User: The target is the transcriptional regulator Lrs14-like protein from Sulfolobus acidocaldarius.

Target sequence: MSKEMKVSFPGGKEVTMGDLISFIYGLPKSDIDVLQVLISQKRRMSSDEIADVLKVSKASINKSLNNLYDKGLILREKEEAGEEKKKGRPSYIYWVDGERLYEKLERDLETLASQIKKELEERMQSI

Starting binder: QSELERIFEAMDTMPPPEAVDYAVEQAQEFLRRNGENEEARLIARAIIVVAIIEAFLRERREQQ

This is the structural model for those sequences.
Amino acid sequence: MSKEMKVSFPGGKEVTMGDLISFIYGLPKSDIDVLQVLISQKRRMSSDEIADVLKVSKASINKSLNNLYDKGLILREKEEAGEEKKKGRPSYIYWVDGERLYEKLERDLETLASQIKKELEERMQSI
Amino acid sequence: QSELERIFEAMDTMPPPEAVDYAVEQAQEFLRRNGENEEARLIARAIIVVAIIEAFLRERREQQ
């Protein structure tokens, strides 16, 4: 589902919501791809499922999921206990709470814009 | 009232796509008047960044 907002630059360059998230939180595009899968699929997913969708290694997906979780952009929960001991590894399931995500983005964007405006006002006094 | 305050106030009166175009044009005029120095370029970029951020915030509110 492409509900993605876009803003155009002169010369035809477009800035998407993913570009803003990448900029704000210092995340590479591969992390944004993972986030967008979770947003578009609108369901809880394992790292294996996400890797299948993106056709990327599970190791790369796990790194991206950790980055996204650490920034507060996604949620996770351990899988049920009855299946936890296959080969002795714990597993997580991941999802995005869309309302929470957009509220966080709005707050962080408002803060950033306000800080930049204040900085600009101080600097423009010298020009 | 500073030039920057006038720019951002004017943007509030425009639809988000027009506000971004306006901000880009104002940033370019700012550079033409102040020449090519690092501070002027920083200011011009920051004007555009703020405009993009505010356009996203306004588009989201208007779609709800």

Expert: The structures and binding outcomes discussed here all come from computational prediction, not from measurement.

User: What happens with Ile43Asn and Val50Thr in the binder?

Expert: The pair is expected to hurt. Both replacements make nonpolar sites in helix 3 polar, which could be costly if they are buried. Neither this variant nor its parent, the starting binder, is placed reliably on the target, so contacts cannot confirm that.

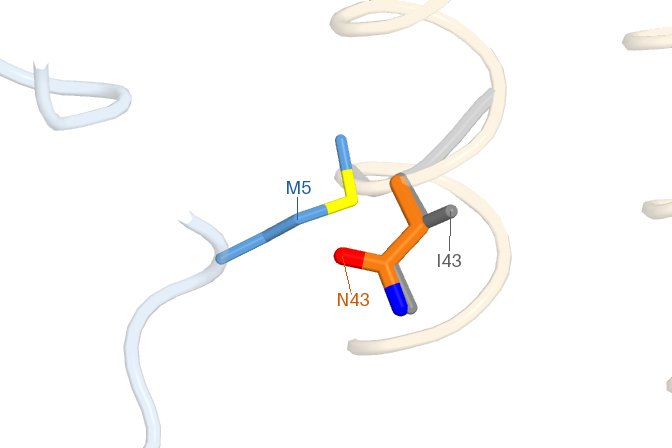
Ile43Asn with target Met5, the old binder laid onto the new pose, showing the old side chain in gray, the new in orange and the target in blue. Here and below, any dashes link polar atoms that lie close in one sampled model; only those that persist from model to model count as bonds in the text.

User: What about Leu57Phe?

Expert: It is expected to hurt. A branched side chain in helix 3 becomes a larger aromatic ring, but the binding arrangement remains uncertain and offers no explanation.

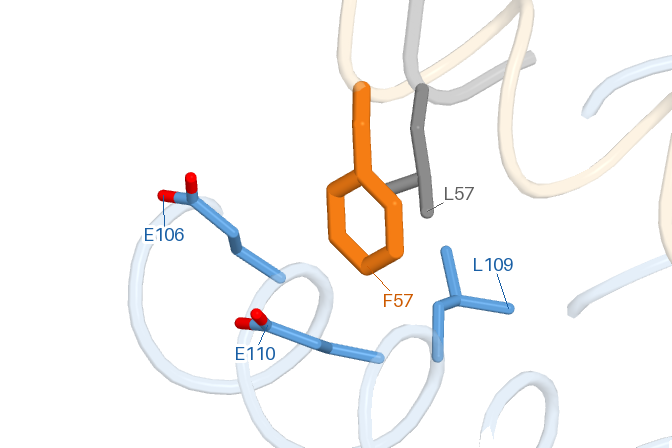
Leu57Phe with target Glu106, Leu109 and Glu110.

User: And Val24Lys with Arg61Asn?

Expert: Together they are expected to hurt. Helix 2 gains a positive charge at a nonpolar site, and helix 3 loses one. There are no dependable contacts to show which matters.

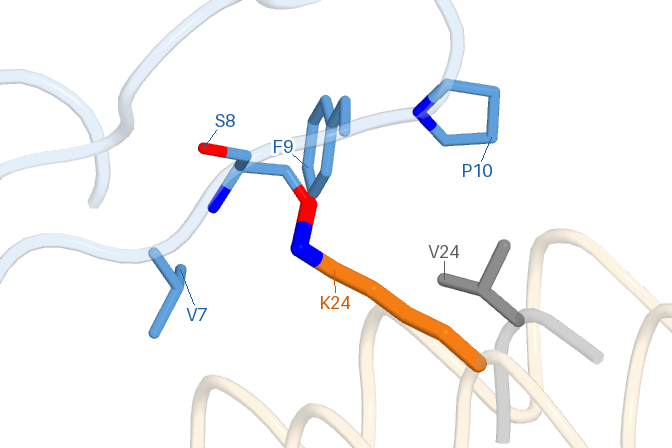
Val24Lys with target Val7, Ser8, Phe9 and Pro10.

User: Suppose Arg61Asn comes with Glu39Leu.

Expert: That is also expected to hurt. Helix 3 loses two charged side chains, and the binder's position is still unresolved. Arg61Asn recurs from the previous variant but never appears alone, so it cannot take the blame.

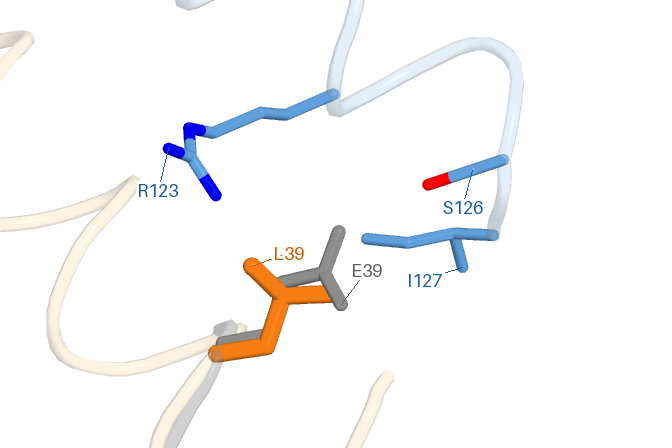
Glu39Leu with target Arg123, Ser126 and Ile127.

User: How do Ile43Phe and Phe56Trp fare?

Expert: They are expected to hurt. Both add aromatic bulk to helix 3, yet the extra surface brings no well-defined interface.

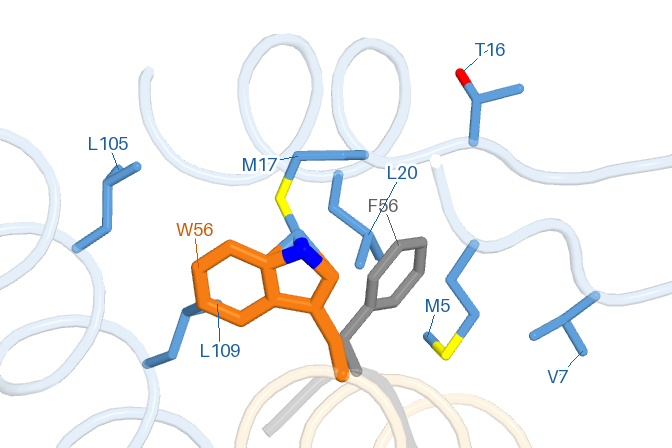
Phe56Trp with target residues including Met5, Val7, Met17 and Leu20.

User: What about Phe56Tyr with Leu57Arg?

Expert: This combination is expected to hurt. It adds a hydroxyl and a positive charge at neighboring sites in helix 3. That may spoil a hydrophobic patch, though the modelled complex is too uncertain to tell.

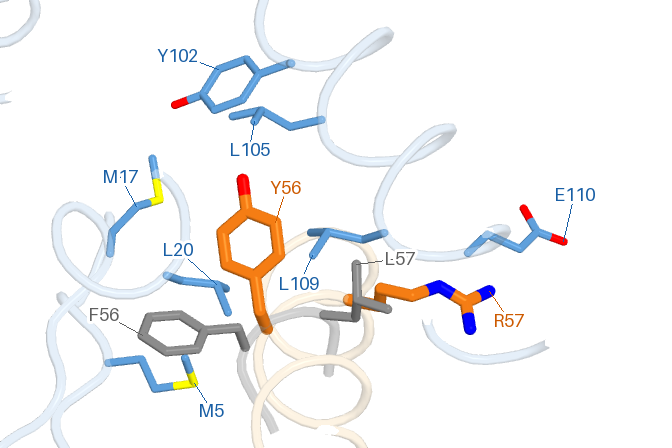
Phe56Tyr and Leu57Arg with target residues including Met17, Leu20, Leu109 and Glu110.

User: And Phe30Val with Ala55Trp?

Expert: Little change is expected. Helix 2 loses a ring and helix 3 gains one, without settling where the binder sits. The effects could be small or could cancel. The starting binder remains the parent.

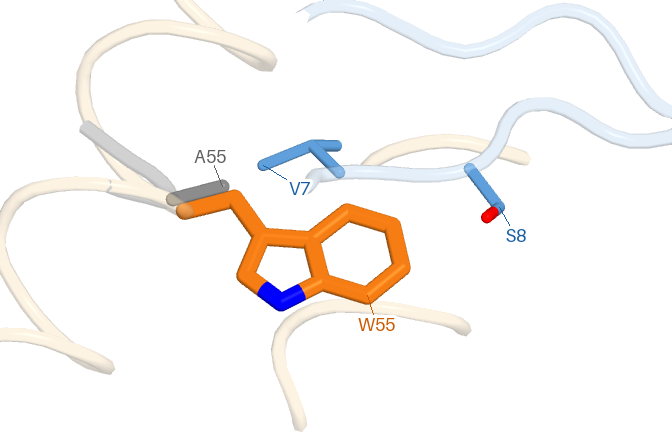
Ala55Trp with target Val7 and Ser8.

User: What do Glu5Ala and Asn34Asp do?

Expert: They are expected to hurt. A negative charge disappears from helix 1 and another appears in helix 2. Again, no trustworthy contacts explain the result.

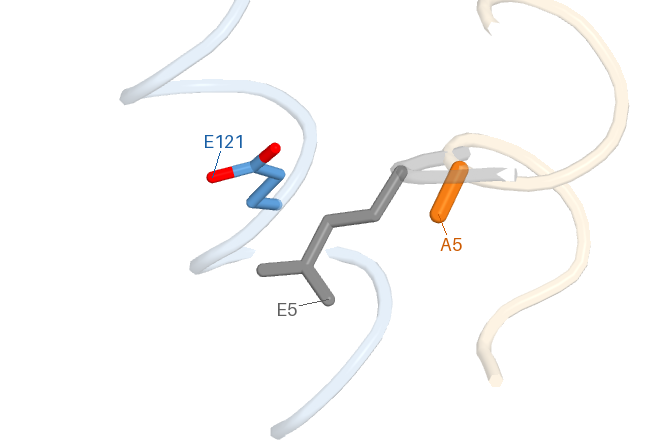
Glu5Ala with target Glu121.

User: What about Ala46Gly?

Expert: This replacement is expected to help greatly. The parent has no reliable placement, whereas the variant takes a defined position, with Gly46 in helix 3 just grazing target Ile116 and Leu120.

Glycine usually stabilizes a helix less than alanine does, and it has no side chain to bury. A plausible inference is that removing the methyl group lets helix 3 lie close against the target helix, so that the larger side chains around it can engage. This variant becomes the parent.

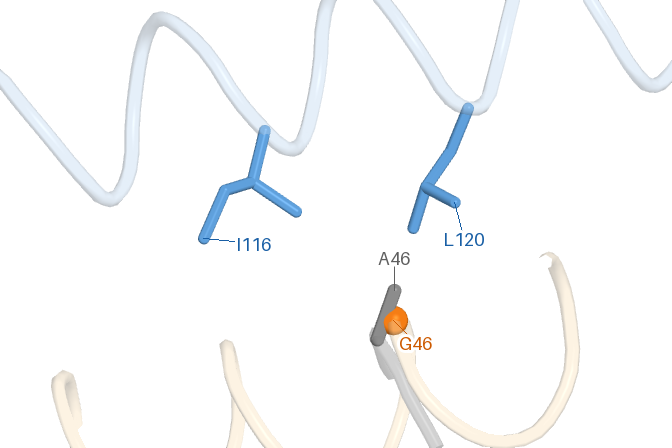
Ala46Gly with target Ile116 and Leu120.

User: On that parent, what about Leu42Phe with Leu57Glu?

Expert: The pair is expected to hurt badly, and the binder's placement becomes uncertain again. In the parent's helix 3, Leu42 brushes target Leu120 and Arg123, while Leu57 rests against target Glu106, Leu109 and Glu110. Glu57 would bring negative charge beside those glutamates, and Phe42 might crowd the interface. Either could be responsible.

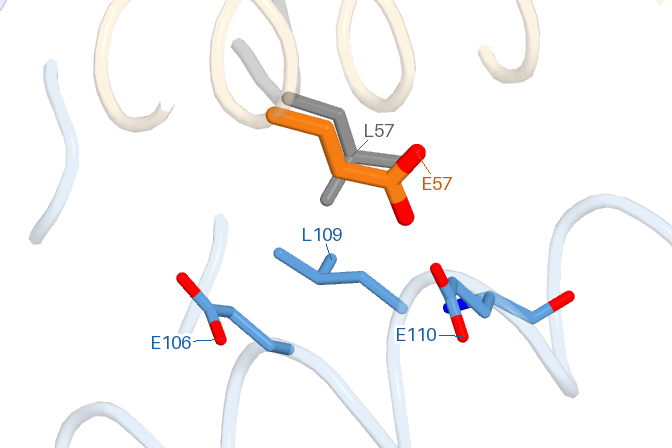
Leu57Glu with target Glu106, Leu109 and Glu110.

User: How about Glu39Asn with Phe56Leu?

Expert: These helix 3 replacements are expected to hurt. Glu39 forms a salt bridge with target Arg123, which Asn39 exchanges for hydrogen bonds to target Arg123 and Ser126. Phe56 lies against target Met5, Val7, Met17 and Leu20, while the smaller leucine keeps only Met5 and Leu20.

Elsewhere, binder Leu42 settles against target Arg123 and binder Arg61 gains a salt bridge with target Glu106, but binder Ile53 loses target Ala113. Poorer hydrophobic filling, the lost charge pair, or both may outweigh the gains.

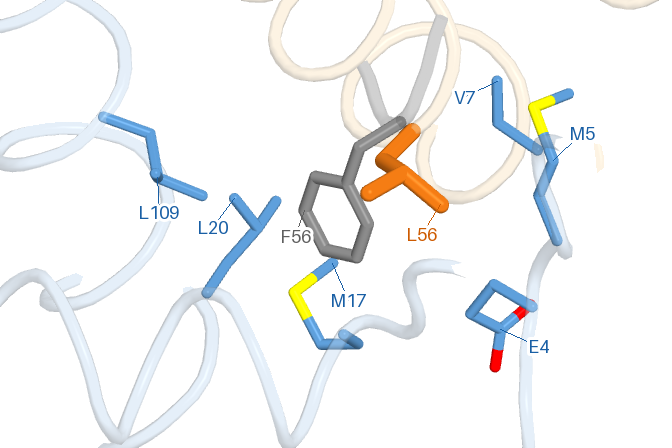
Phe56Leu with target residues including Met5, Val7, Met17 and Leu20.

User: What does Glu59Pro do?

Expert: It is expected to hurt. Both side chains touch target Met5, and binder Val24 even gains contact with target Phe9, so the contacts do not explain it. Proline lacks the backbone hydrogen that a helix uses for bonding and may disturb helix 3.

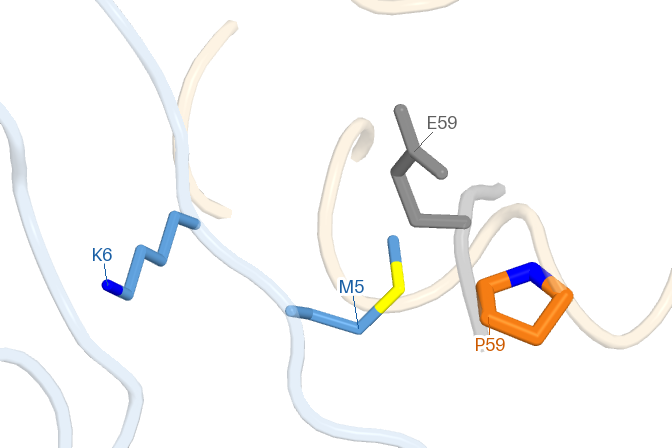
Glu59Pro with target Met5 and Lys6.

User: And Leu57Met?

Expert: Methionine here is expected to hurt. It keeps leucine's contacts with target Leu109 and Glu110 but loses target Glu106. Although still nonpolar, its flexible, unbranched chain may fill the site less snugly.

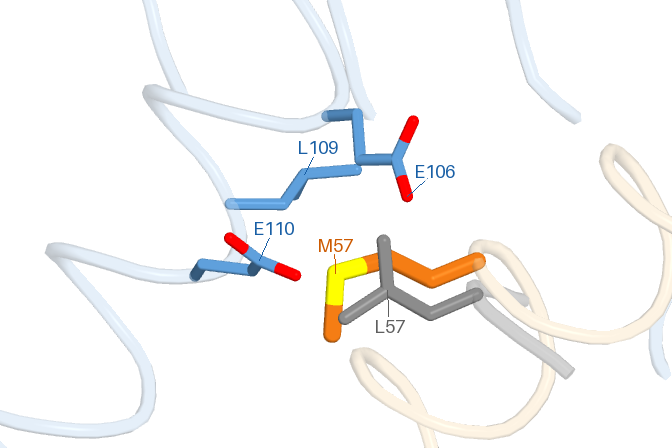
Leu57Met with target Glu106, Leu109 and Glu110.

User: What about Leu57Asn?

Expert: It is expected to hurt severely. Leucine's contacts with target Glu106, Leu109 and Glu110 give way to a complex with no reliable arrangement. A short polar amide is probably a poor partner for Leu109 and the hydrocarbon portions of the glutamates.

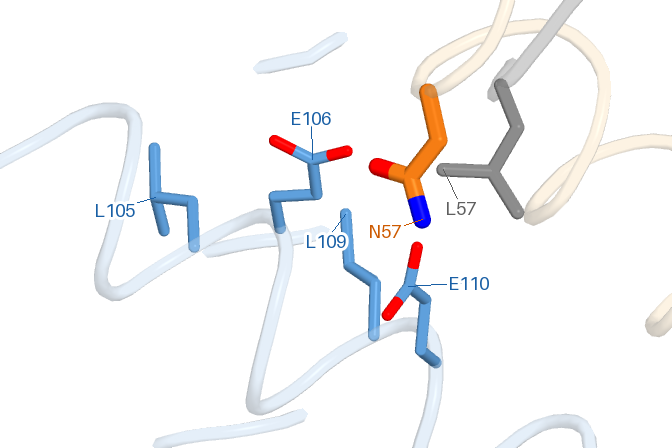
Leu57Asn with target Leu105, Glu106, Leu109 and Glu110.

User: How do Pro17Asp and Glu59Lys fare?

Expert: Together they are expected to help a great deal. Pro17 in helix 2 has no consistent target contact, whereas Asp17 hydrogen bonds to the backbone of target Ser8. In helix 3, Glu59 leans on target Met5, whereas Lys59 hydrogen bonds to the backbone of target Lys6. Binder Asp21 also comes against target Pro10.

Aspartate can accept a hydrogen bond from a backbone amide, and lysine can donate one to a carbonyl, so they may secure this target strand from both helices. Neither replacement is tested alone, so their shares are unknown. Both join Ala46Gly in the new parent.

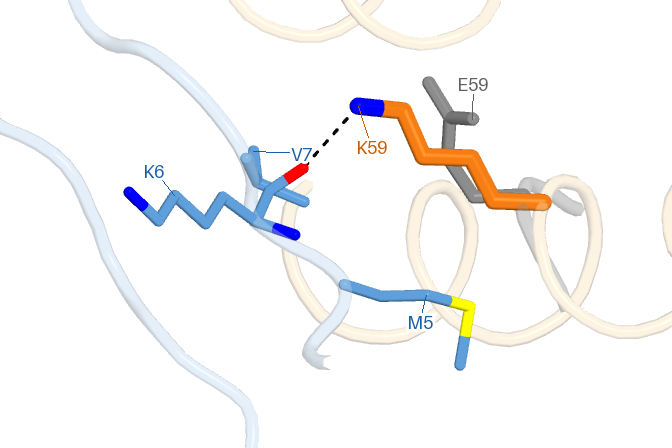
Glu59Lys with target Met5, Lys6 and Val7.

User: What happens with Leu4Tyr?

Expert: It is expected to make little difference. Leu4 in helix 1 touches target Leu120, Glu121 and Met124, and tyrosine extends that to target Lys117. Binder Ile47 gains target Leu120 and Met124, binder Phe8 shifts from target Lys117 to Leu120, and binder Ser2 loses its hydrogen bond to target Glu121. The gains and losses seem to balance, and the parent keeps leucine.

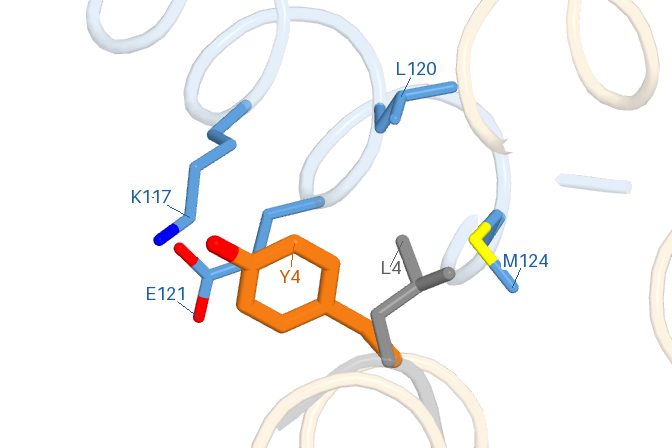
Leu4Tyr with target Lys117, Leu120, Glu121 and Met124.

User: And Leu57Phe on this parent?

Expert: It is expected to hurt substantially. Like leucine, the ring touches target Glu106, Leu109 and Glu110, but binder Arg60 loses both its packing and its salt bridge with target Glu106. The extra bulk may displace this neighbor a helical turn away. The same replacement is also unfavorable in the starting binder, where that explanation cannot be checked.

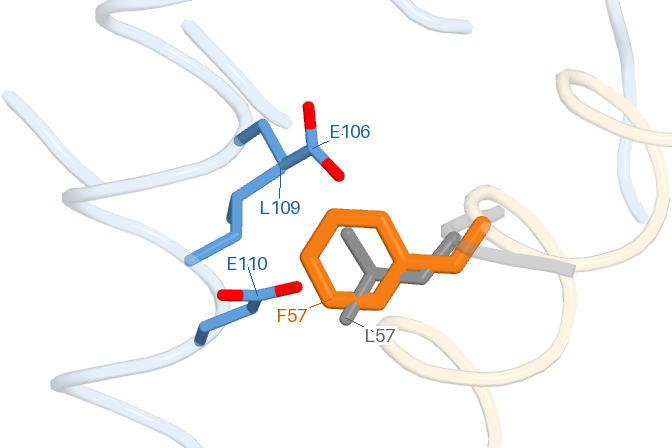
Leu57Phe with target Glu106, Leu109 and Glu110.

User: What about Ile52Val?

Expert: This one is expected to be about neutral. Ile52 in helix 3 meets target Phe9 and Val15, and the shorter valine reaches only Phe9. The Val15 contact therefore seems to contribute little. The parent keeps isoleucine.

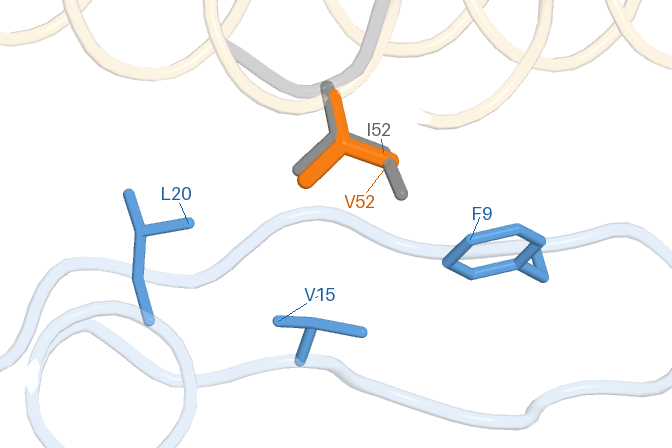
Ile52Val with target Phe9, Val15 and Leu20.

User: Which design comes out best overall?

Expert: The one carrying Pro17Asp, Ala46Gly and Glu59Lys. It is predicted to bind far better than the starting binder, and its interface is modelled with confidence.

Final binder: QSELERIFEAMDTMPPDEAVDYAVEQAQEFLRRNGENEEARLIARGIIVVAIIEAFLRKRREQQ

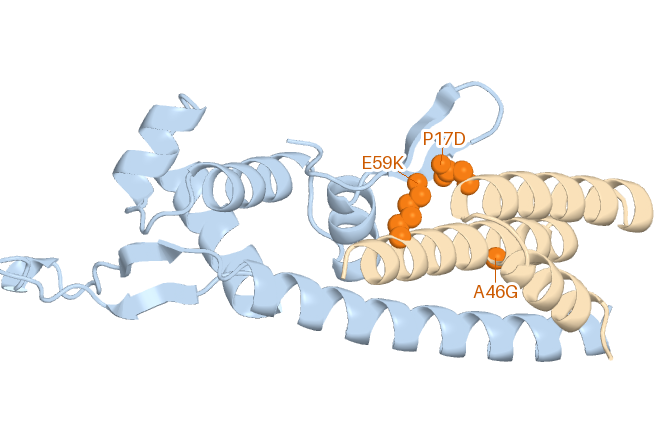
The whole final complex, with the target in pale blue, the binder in pale orange and the side chains that differ from the start as orange spheres.

User: What does this target want from a binder?

Expert: The predictions favor a closely fitting, largely nonpolar face on helix 3, with glycine at binder position 46, opposite target Ile116 and Leu120. Around it, binder Ile43, Val50 and Ile53 cover the target from Leu109 to Ile127, and binder Phe56 fills the patch around target Met5, Val7, Met17 and Leu20. Support for those four comes from contacts or paired replacements, so it is less direct. Position 57 has the clearest preference, for a medium-sized, branched, nonpolar side chain: leucine is favored over methionine, and strongly over asparagine or phenylalanine.

Around that core, the predictions favor Asp17 and Lys59 together, bonding to the backbone of the target strand. The modelled interface also has salt bridges from binder Glu39, Glu54, Arg60 and Arg61 to target Arg123, Lys117, Glu106 and Glu110, respectively. Binder position 4 tolerates tyrosine and position 52 tolerates valine, with no expected gain.

The predictions argue against even a methyl group at binder position 46, polarity or aromatic bulk at 57, and proline at 59. More tentatively, they discourage shrinking Phe56 while giving up the Glu39 salt bridge.